The target is the damage-inducible protein DinB from Bacteroidota.

Target sequence: MDAKTLIAELEFEMVSAGKLLNLVPADKLDWKPNSRAMTLGQLALHVALIPGRYTDFADTGTTTFETLVDHASPKSKAEVLESFKTSLAKGKAFFNNINQWENKTWNLMKGDKAVLTLPVPLFVRLLVFNHWVHHRGQLSTYLKTLNVSMPSIYGPSADENPFA

Starting minibinder: SSSIERPDENTVILRLTIEHGGKTLSIRMILSYDENNKPDIEVEISAEDGSPLTLDDLFAIQKEAFLTFPDEIYDFI

The predicted pose of the binder on its target:
């Protein structure tokens, strides 16, 4: 695992995420498919934030479960898109500092108890990249449900249909 | 080996096992919602023979048991 490979993966995945975020209808951010689901706004902001927010969790070394399941609502589509830019820069900076974290661990906390401990490289695979691809797929499904025109999504793309 | 169960609409249980150092090691992750839709998690890591876990056991199970989380786990976070 090295910084160049991680940054290449981030830059590859950011293209599909960026396309979907740009297609989000700004007037439908409060929409959700059911009472338990994130709203479109929450999901879009979550997709935007994962590269920076989750690499910051890894850098901090601990995160509470309450924090992991807390999905903020954006004020606007503009906030989502601006957050995406900042998030990507933070994620790239984290990957460039691989020597500082490659032998460290991350702890999931419930109160004062560490309930799960992962090596940071495994955290990056599971909670940054795979997690990001999962929610990006959900975002694609939300947009299809809302009948947003996505010609590039109807053609085959691993980045835009990770769940097929 | 792995399995996922949904005993009810409010609960997801992931069970993973690996063989390491002559031991069978297991992880159980239980994600659930309470009556107020508040999410909760429980995680248990153990050797099936009841022996104490070493640092090598914890590293091996973390490295080898998780290739990815199933969709049901990612849906919570």

Every structure and outcome described here comes from computational prediction, and none from measurement.

The first variant, p.Tyr33Met, has lower predicted affinity than the starting design. Tyr33, on the binder's third strand, rests against target Arg36, which methionine only grazes. Binder Asn37 also loses its hydrogen bond to Arg36, and binder Leu31 its contact with target Phe65. The starting design remains the incumbent.

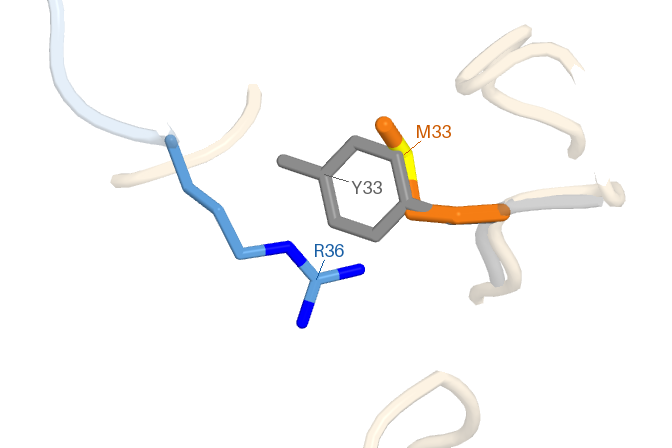
The p.Tyr33Met site beside target Arg36, with the old side chain in gray, the new one in orange and the target in blue. These views use one predicted model apiece and draw its polar contacts as dashes; the discussion ignores those that don't recur across predictions.

The pair p.Pro39Thr + p.Asp40Glu is predicted to impair binding. Both fourth-strand positions keep their target partners: threonine lies against Phe65 and Val69, and glutamate preserves the salt bridge with Lys110. The contacts do not explain the decline.

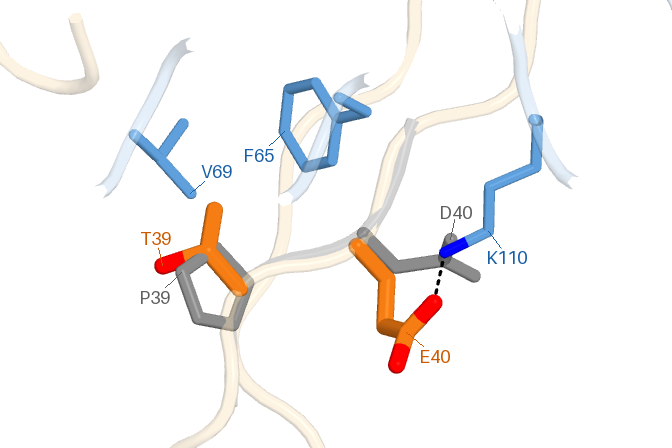
The p.Pro39Thr + p.Asp40Glu sites with target Phe65, Val69 and Lys110.

With p.Asp40Ser, predicted binding is much weaker. Uncharged serine gives up the salt bridge to target Lys110 and merely brushes target Phe65. The backbone hydrogen bond from binder Ile41 to Lys110 goes too, suggesting that the charge pair helps hold the strand in place. Binder Leu31 loses Phe65, and binder Asp71 its hydrogen bond to target His134.

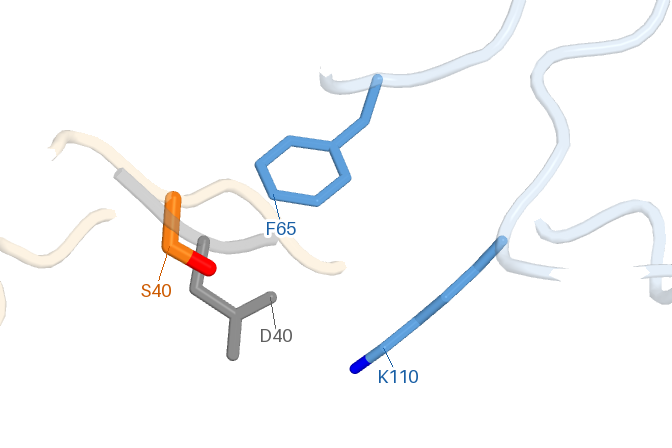
The p.Asp40Ser site with target Phe65 and Lys110.

At the same position, p.Asp40Val is expected to reduce affinity. Valine generally suits a strand, but it cannot pair with target Lys110 and finds no lasting partner. Binder Ile41 again loses its backbone hydrogen bond, while binder Leu31 and Pro39 part from target Phe65.

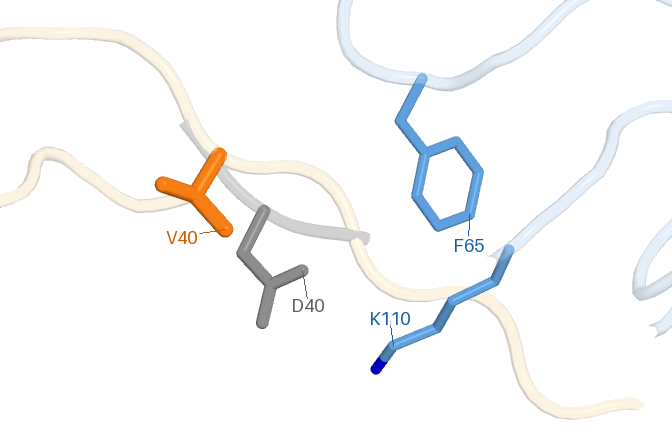
The p.Asp40Val site with target Phe65 and Lys110.

Predicted affinity for p.Met29Glu + p.Phe66Lys is far lower. Phe66, on the binder's first helix, lies against target Leu118 and Leu126, whereas lysine makes no stable contact. Other contacts rearrange, with binder Pro39 leaving target Phe65 and Val69. Removing a ring from a leucine patch is a plausible cause, although the new charge at third-strand position 29, which has no lasting target contact in either form, may contribute.

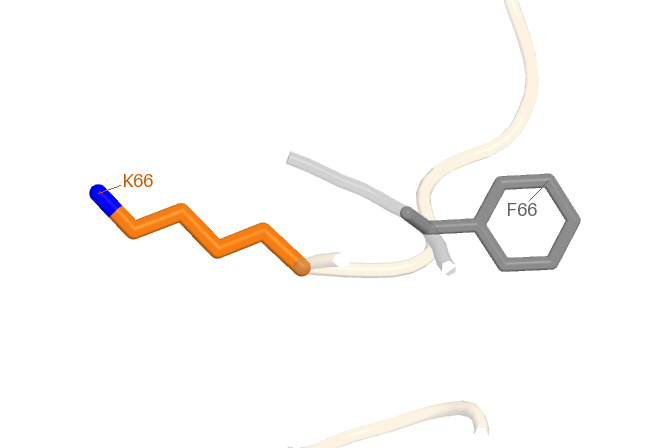
The p.Phe66Lys site, with the old binder laid onto the new pose and no target residue near enough to draw.

The variant p.Leu31His + p.Phe76Tyr leaves predicted affinity about the same and is not retained. Histidine loses the leucine's contact with target Phe65, and position 76, on the second helix, remains peripheral. The pose shifts: binder Pro39 and Asp40 lose their partners, while binder Asn37 gains a hydrogen bond and packing with target Ser35, perhaps in compensation.

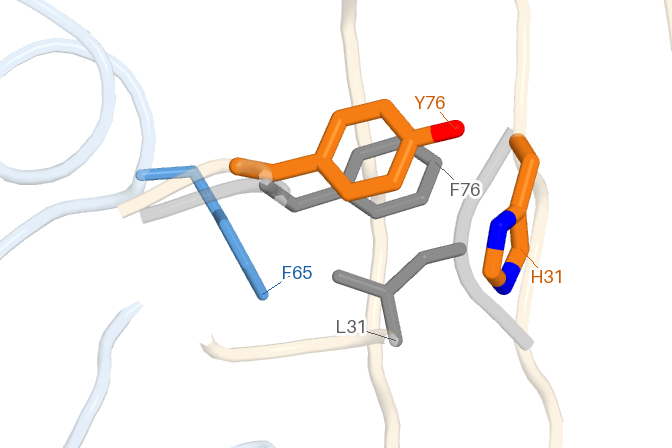
The p.Leu31His + p.Phe76Tyr sites with target Phe65.

For p.Asp40His + p.Gln62Asp, predicted binding is weaker. Histidine forfeits the salt bridge to target Lys110. On the first helix, the shorter aspartate exchanges glutamine's packing and hydrogen bond with target Thr117 for contacts with target Pro119 and Leu122. The missing salt bridge fits earlier results, but the two effects cannot be separated.

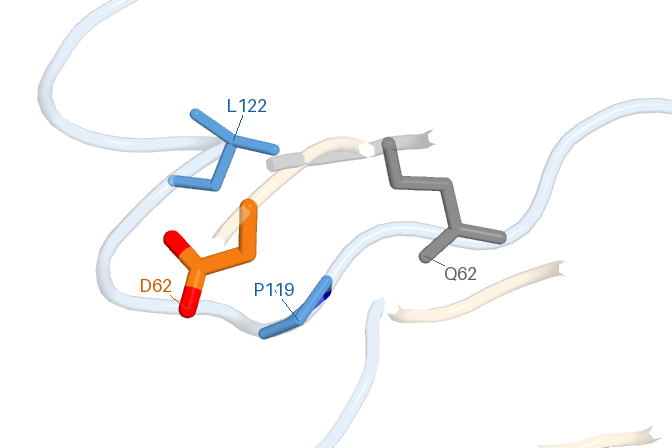
The p.Gln62Asp site with target Pro119 and Leu122, the old binder superimposed on the new pose.

The mutation p.Asp40Phe is predicted to impair binding severely. A bulky ring replaces the carboxylate that pairs with target Lys110, and the binder can no longer be placed reliably, so its new contacts are unknown.

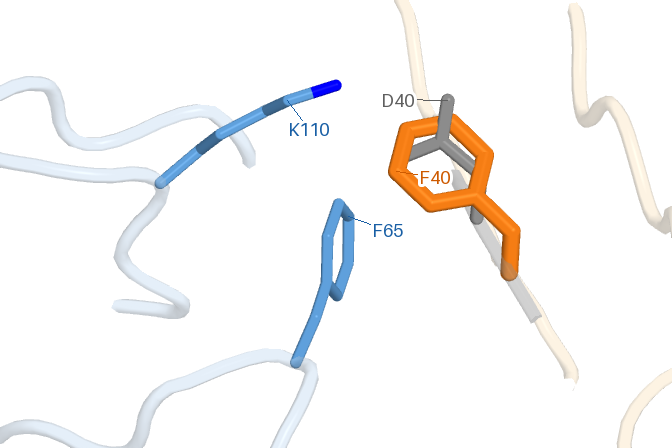
The p.Asp40Phe site with target Phe65 and Lys110.

Together, p.Ile41Phe + p.Gln62Asn are expected to reduce affinity. On the fourth strand, phenylalanine keeps target Phe65 and reaches target Leu108 and Leu116, but the backbone hydrogen bond to target Lys110 disappears, as does the contact of binder Val43 with target Val115. Asparagine loses the bond to the backbone of target Thr117. The added hydrophobic contact apparently does not cover these losses.

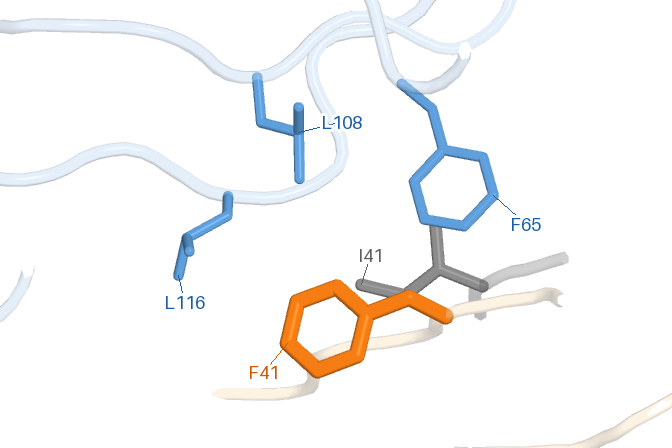
The p.Ile41Phe site with target Phe65, Leu108 and Leu116.

With p.Asn10Pro, predicted affinity is much lower. The loop asparagine hydrogen-bonds to target Arg36, and the proline variant yields no trustworthy model of the complex. Proline both removes the side-chain amide and constrains the backbone, so a distorted loop may matter more than the bond itself.

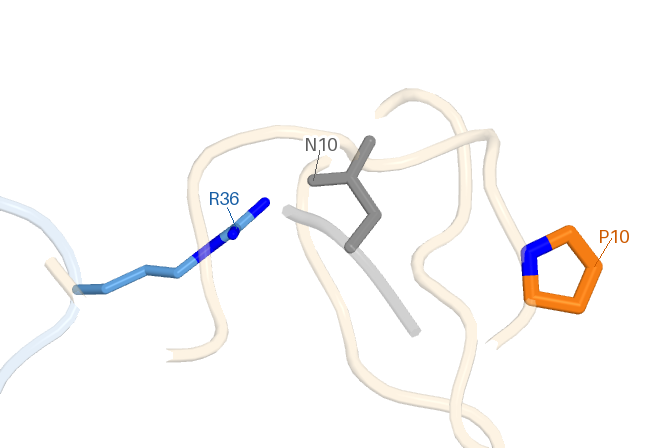
The p.Asn10Pro site near target Arg36, with the variant laid onto the earlier design's pose.

Predicted binding is essentially unchanged by p.Gln62Glu, and the incumbent stays. Glutamate loses the hydrogen bond to the backbone of target Thr117 and only skims target Pro119, Pro121 and Leu122. That bond therefore seems dispensable, at least when the side chain keeps its length.

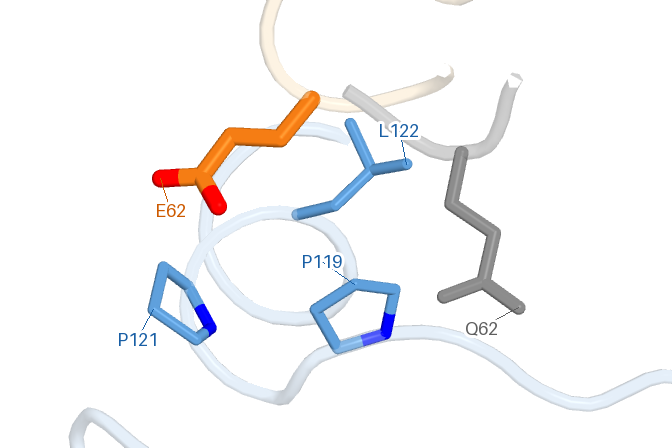
The p.Gln62Glu site with target Pro119, Pro121 and Leu122, the old binder overlaid on the new pose.

The mutation p.Tyr33Arg is predicted to improve binding, and this variant becomes the incumbent. Where tyrosine leans on target Arg36, the long arginine donates a hydrogen bond to the backbone of target Val69. Binder Pro39, Phe59 and Gln62 gain contacts with target Glu66, Thr117 and Leu116, respectively. These gains appear to outweigh the hydrogen bonds lost to target Arg36 and Asn130.

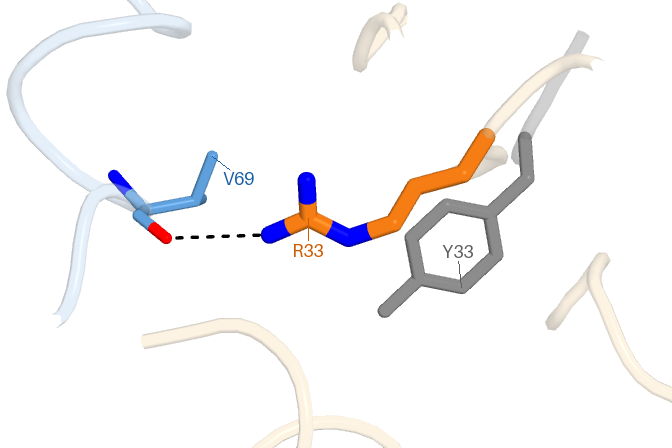
The p.Tyr33Arg site with target Val69, the old binder laid onto the new pose.

Against this incumbent, p.Leu31Phe + p.Pro39Met gives far weaker predicted binding. Both larger side chains still meet target Phe65, and methionine keeps target Val69 but loses target Glu66. The hydrogen bond from binder Arg33 vanishes, along with a salt bridge between binder Glu42 and target Lys110. Crowding around Phe65 is one possible explanation.

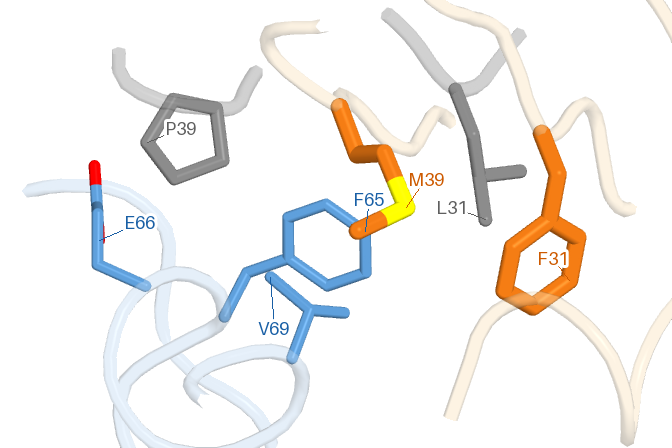
The p.Leu31Phe + p.Pro39Met sites with target Phe65, Glu66 and Val69.

The mutation p.Arg6Tyr is expected to reduce affinity sharply. It removes a positive loop residue from the vicinity of target Arg36, which ought to ease repulsion, but tyrosine finds no steady partner. Binder Arg33 loses its bond to target Val69, and binder Phe66 its contacts with target Leu118 and Leu127. The cost may thus arise indirectly, through how the binder is seated.

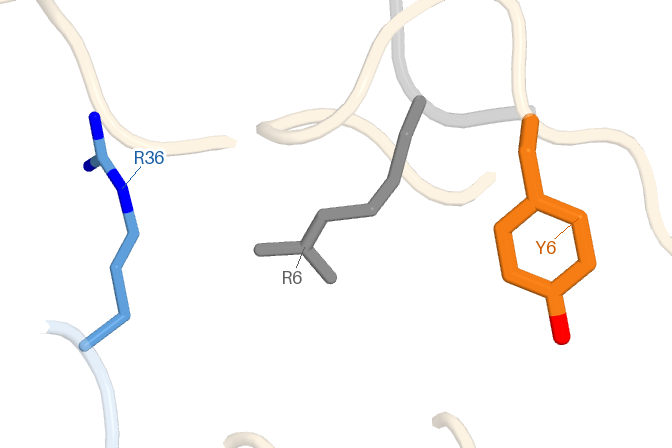
The p.Arg6Tyr site with target Arg36.

For p.Lys63Glu + p.Glu72Val, predicted affinity is much higher, and both mutations join Arg33 in the incumbent. Position 63, on the first helix, contacts target Leu122 with either charge, while position 72, on the second, has no lasting target contact before or after. Elsewhere, binder Tyr74 gains packing against target Leu126 and a hydrogen bond to its backbone, and binder Asn10 recovers its bond to target Arg36, although Arg33 releases target Val69. The helices may settle more favorably, but neither mutation can be credited alone.

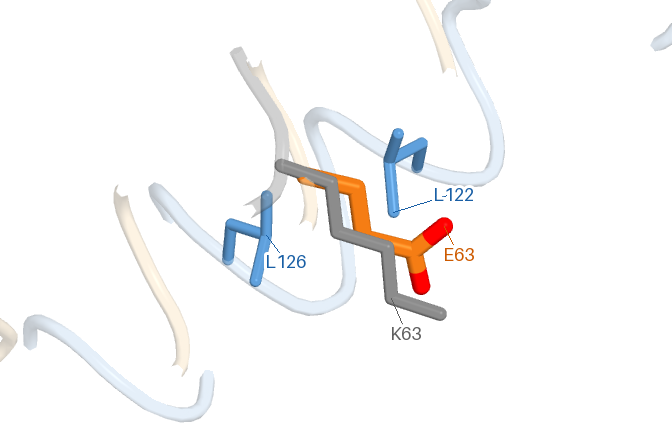
The p.Lys63Glu site with target Leu122 and Leu126.

The combination p.Glu9Gln + p.Ile77Leu makes no appreciable difference to predicted affinity and is not carried forward. Both positions hydrogen-bond through the backbone, position 9 to target Arg36 and position 77 to target His46 and His71, which probably explains the tolerance. Leucine also reproduces isoleucine's fit against target Leu68 and His131.

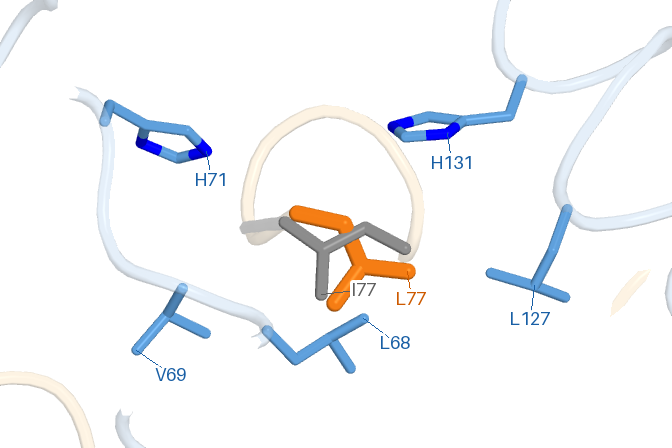
The p.Ile77Leu site with target Leu68, Val69, His71, Leu127 and His131.

With p.Arg33Phe, predicted binding is about level with the incumbent's, so arginine stays. In this background Arg33 only grazes target Arg36. Phenylalanine rests against that residue as the original tyrosine does, without evident benefit.

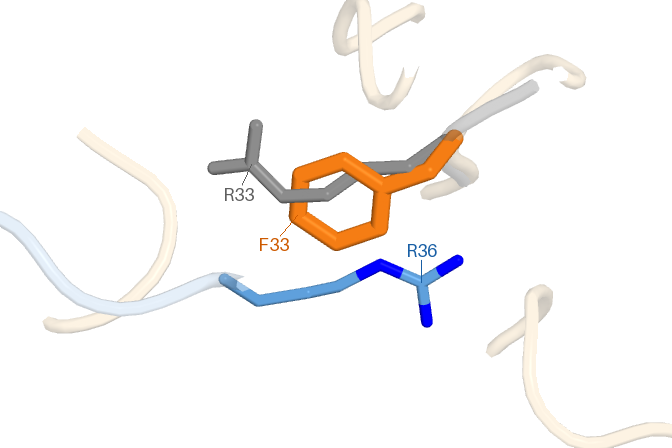
The p.Arg33Phe site with target Arg36.

The best design overall carries p.Tyr33Arg + p.Lys63Glu + p.Glu72Val. Its interface is modelled with confidence, and its predicted binding is far stronger than that of the starting design.

Final sequence: SSSIERPDENTVILRLTIEHGGKTLSIRMILSRDENNKPDIEVEISAEDGSPLTLDDLFAIQEEAFLTFPDVIYDFI

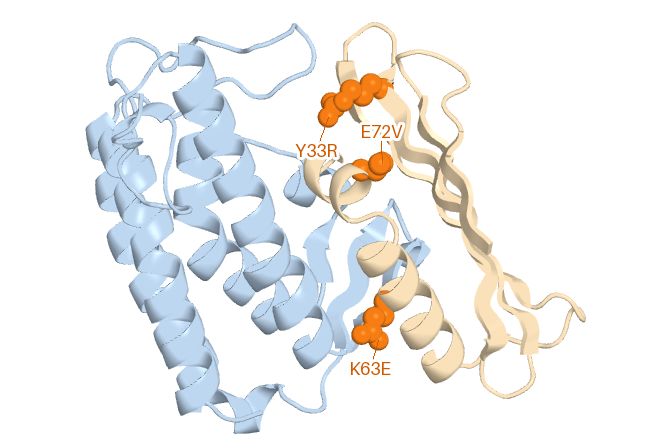
The final complex, with the target in pale blue, the binder in pale orange and side chains that differ from the start as orange spheres.

Against this target, the predictions favor a fourth strand with aspartate at position 40 facing target Lys110, flanked by compact nonpolar residues: Pro39 and Ile41 at target Phe65, and Val43 at target Val115. On the first helix, aromatic Phe59 and Phe66 cover the target's leucine-rich surface. Binder Tyr74 and Asp75, never varied, supply hydrogen bonds in the target's histidine-rich region, and the chain can end in either isoleucine or leucine.

The predictions also favor Glu63 together with Val72, and retaining loop residues Arg6 and Asn10 near target Arg36. Position 33 does well with arginine, matched by phenylalanine in the final background, and position 62 accepts glutamine or glutamate. They disfavor removing the charge at position 40, methionine at 33 and proline at 10. On the less direct evidence of paired mutations, they also argue against extra bulk around target Phe65 and against charges in place of binder Met29 and Phe66.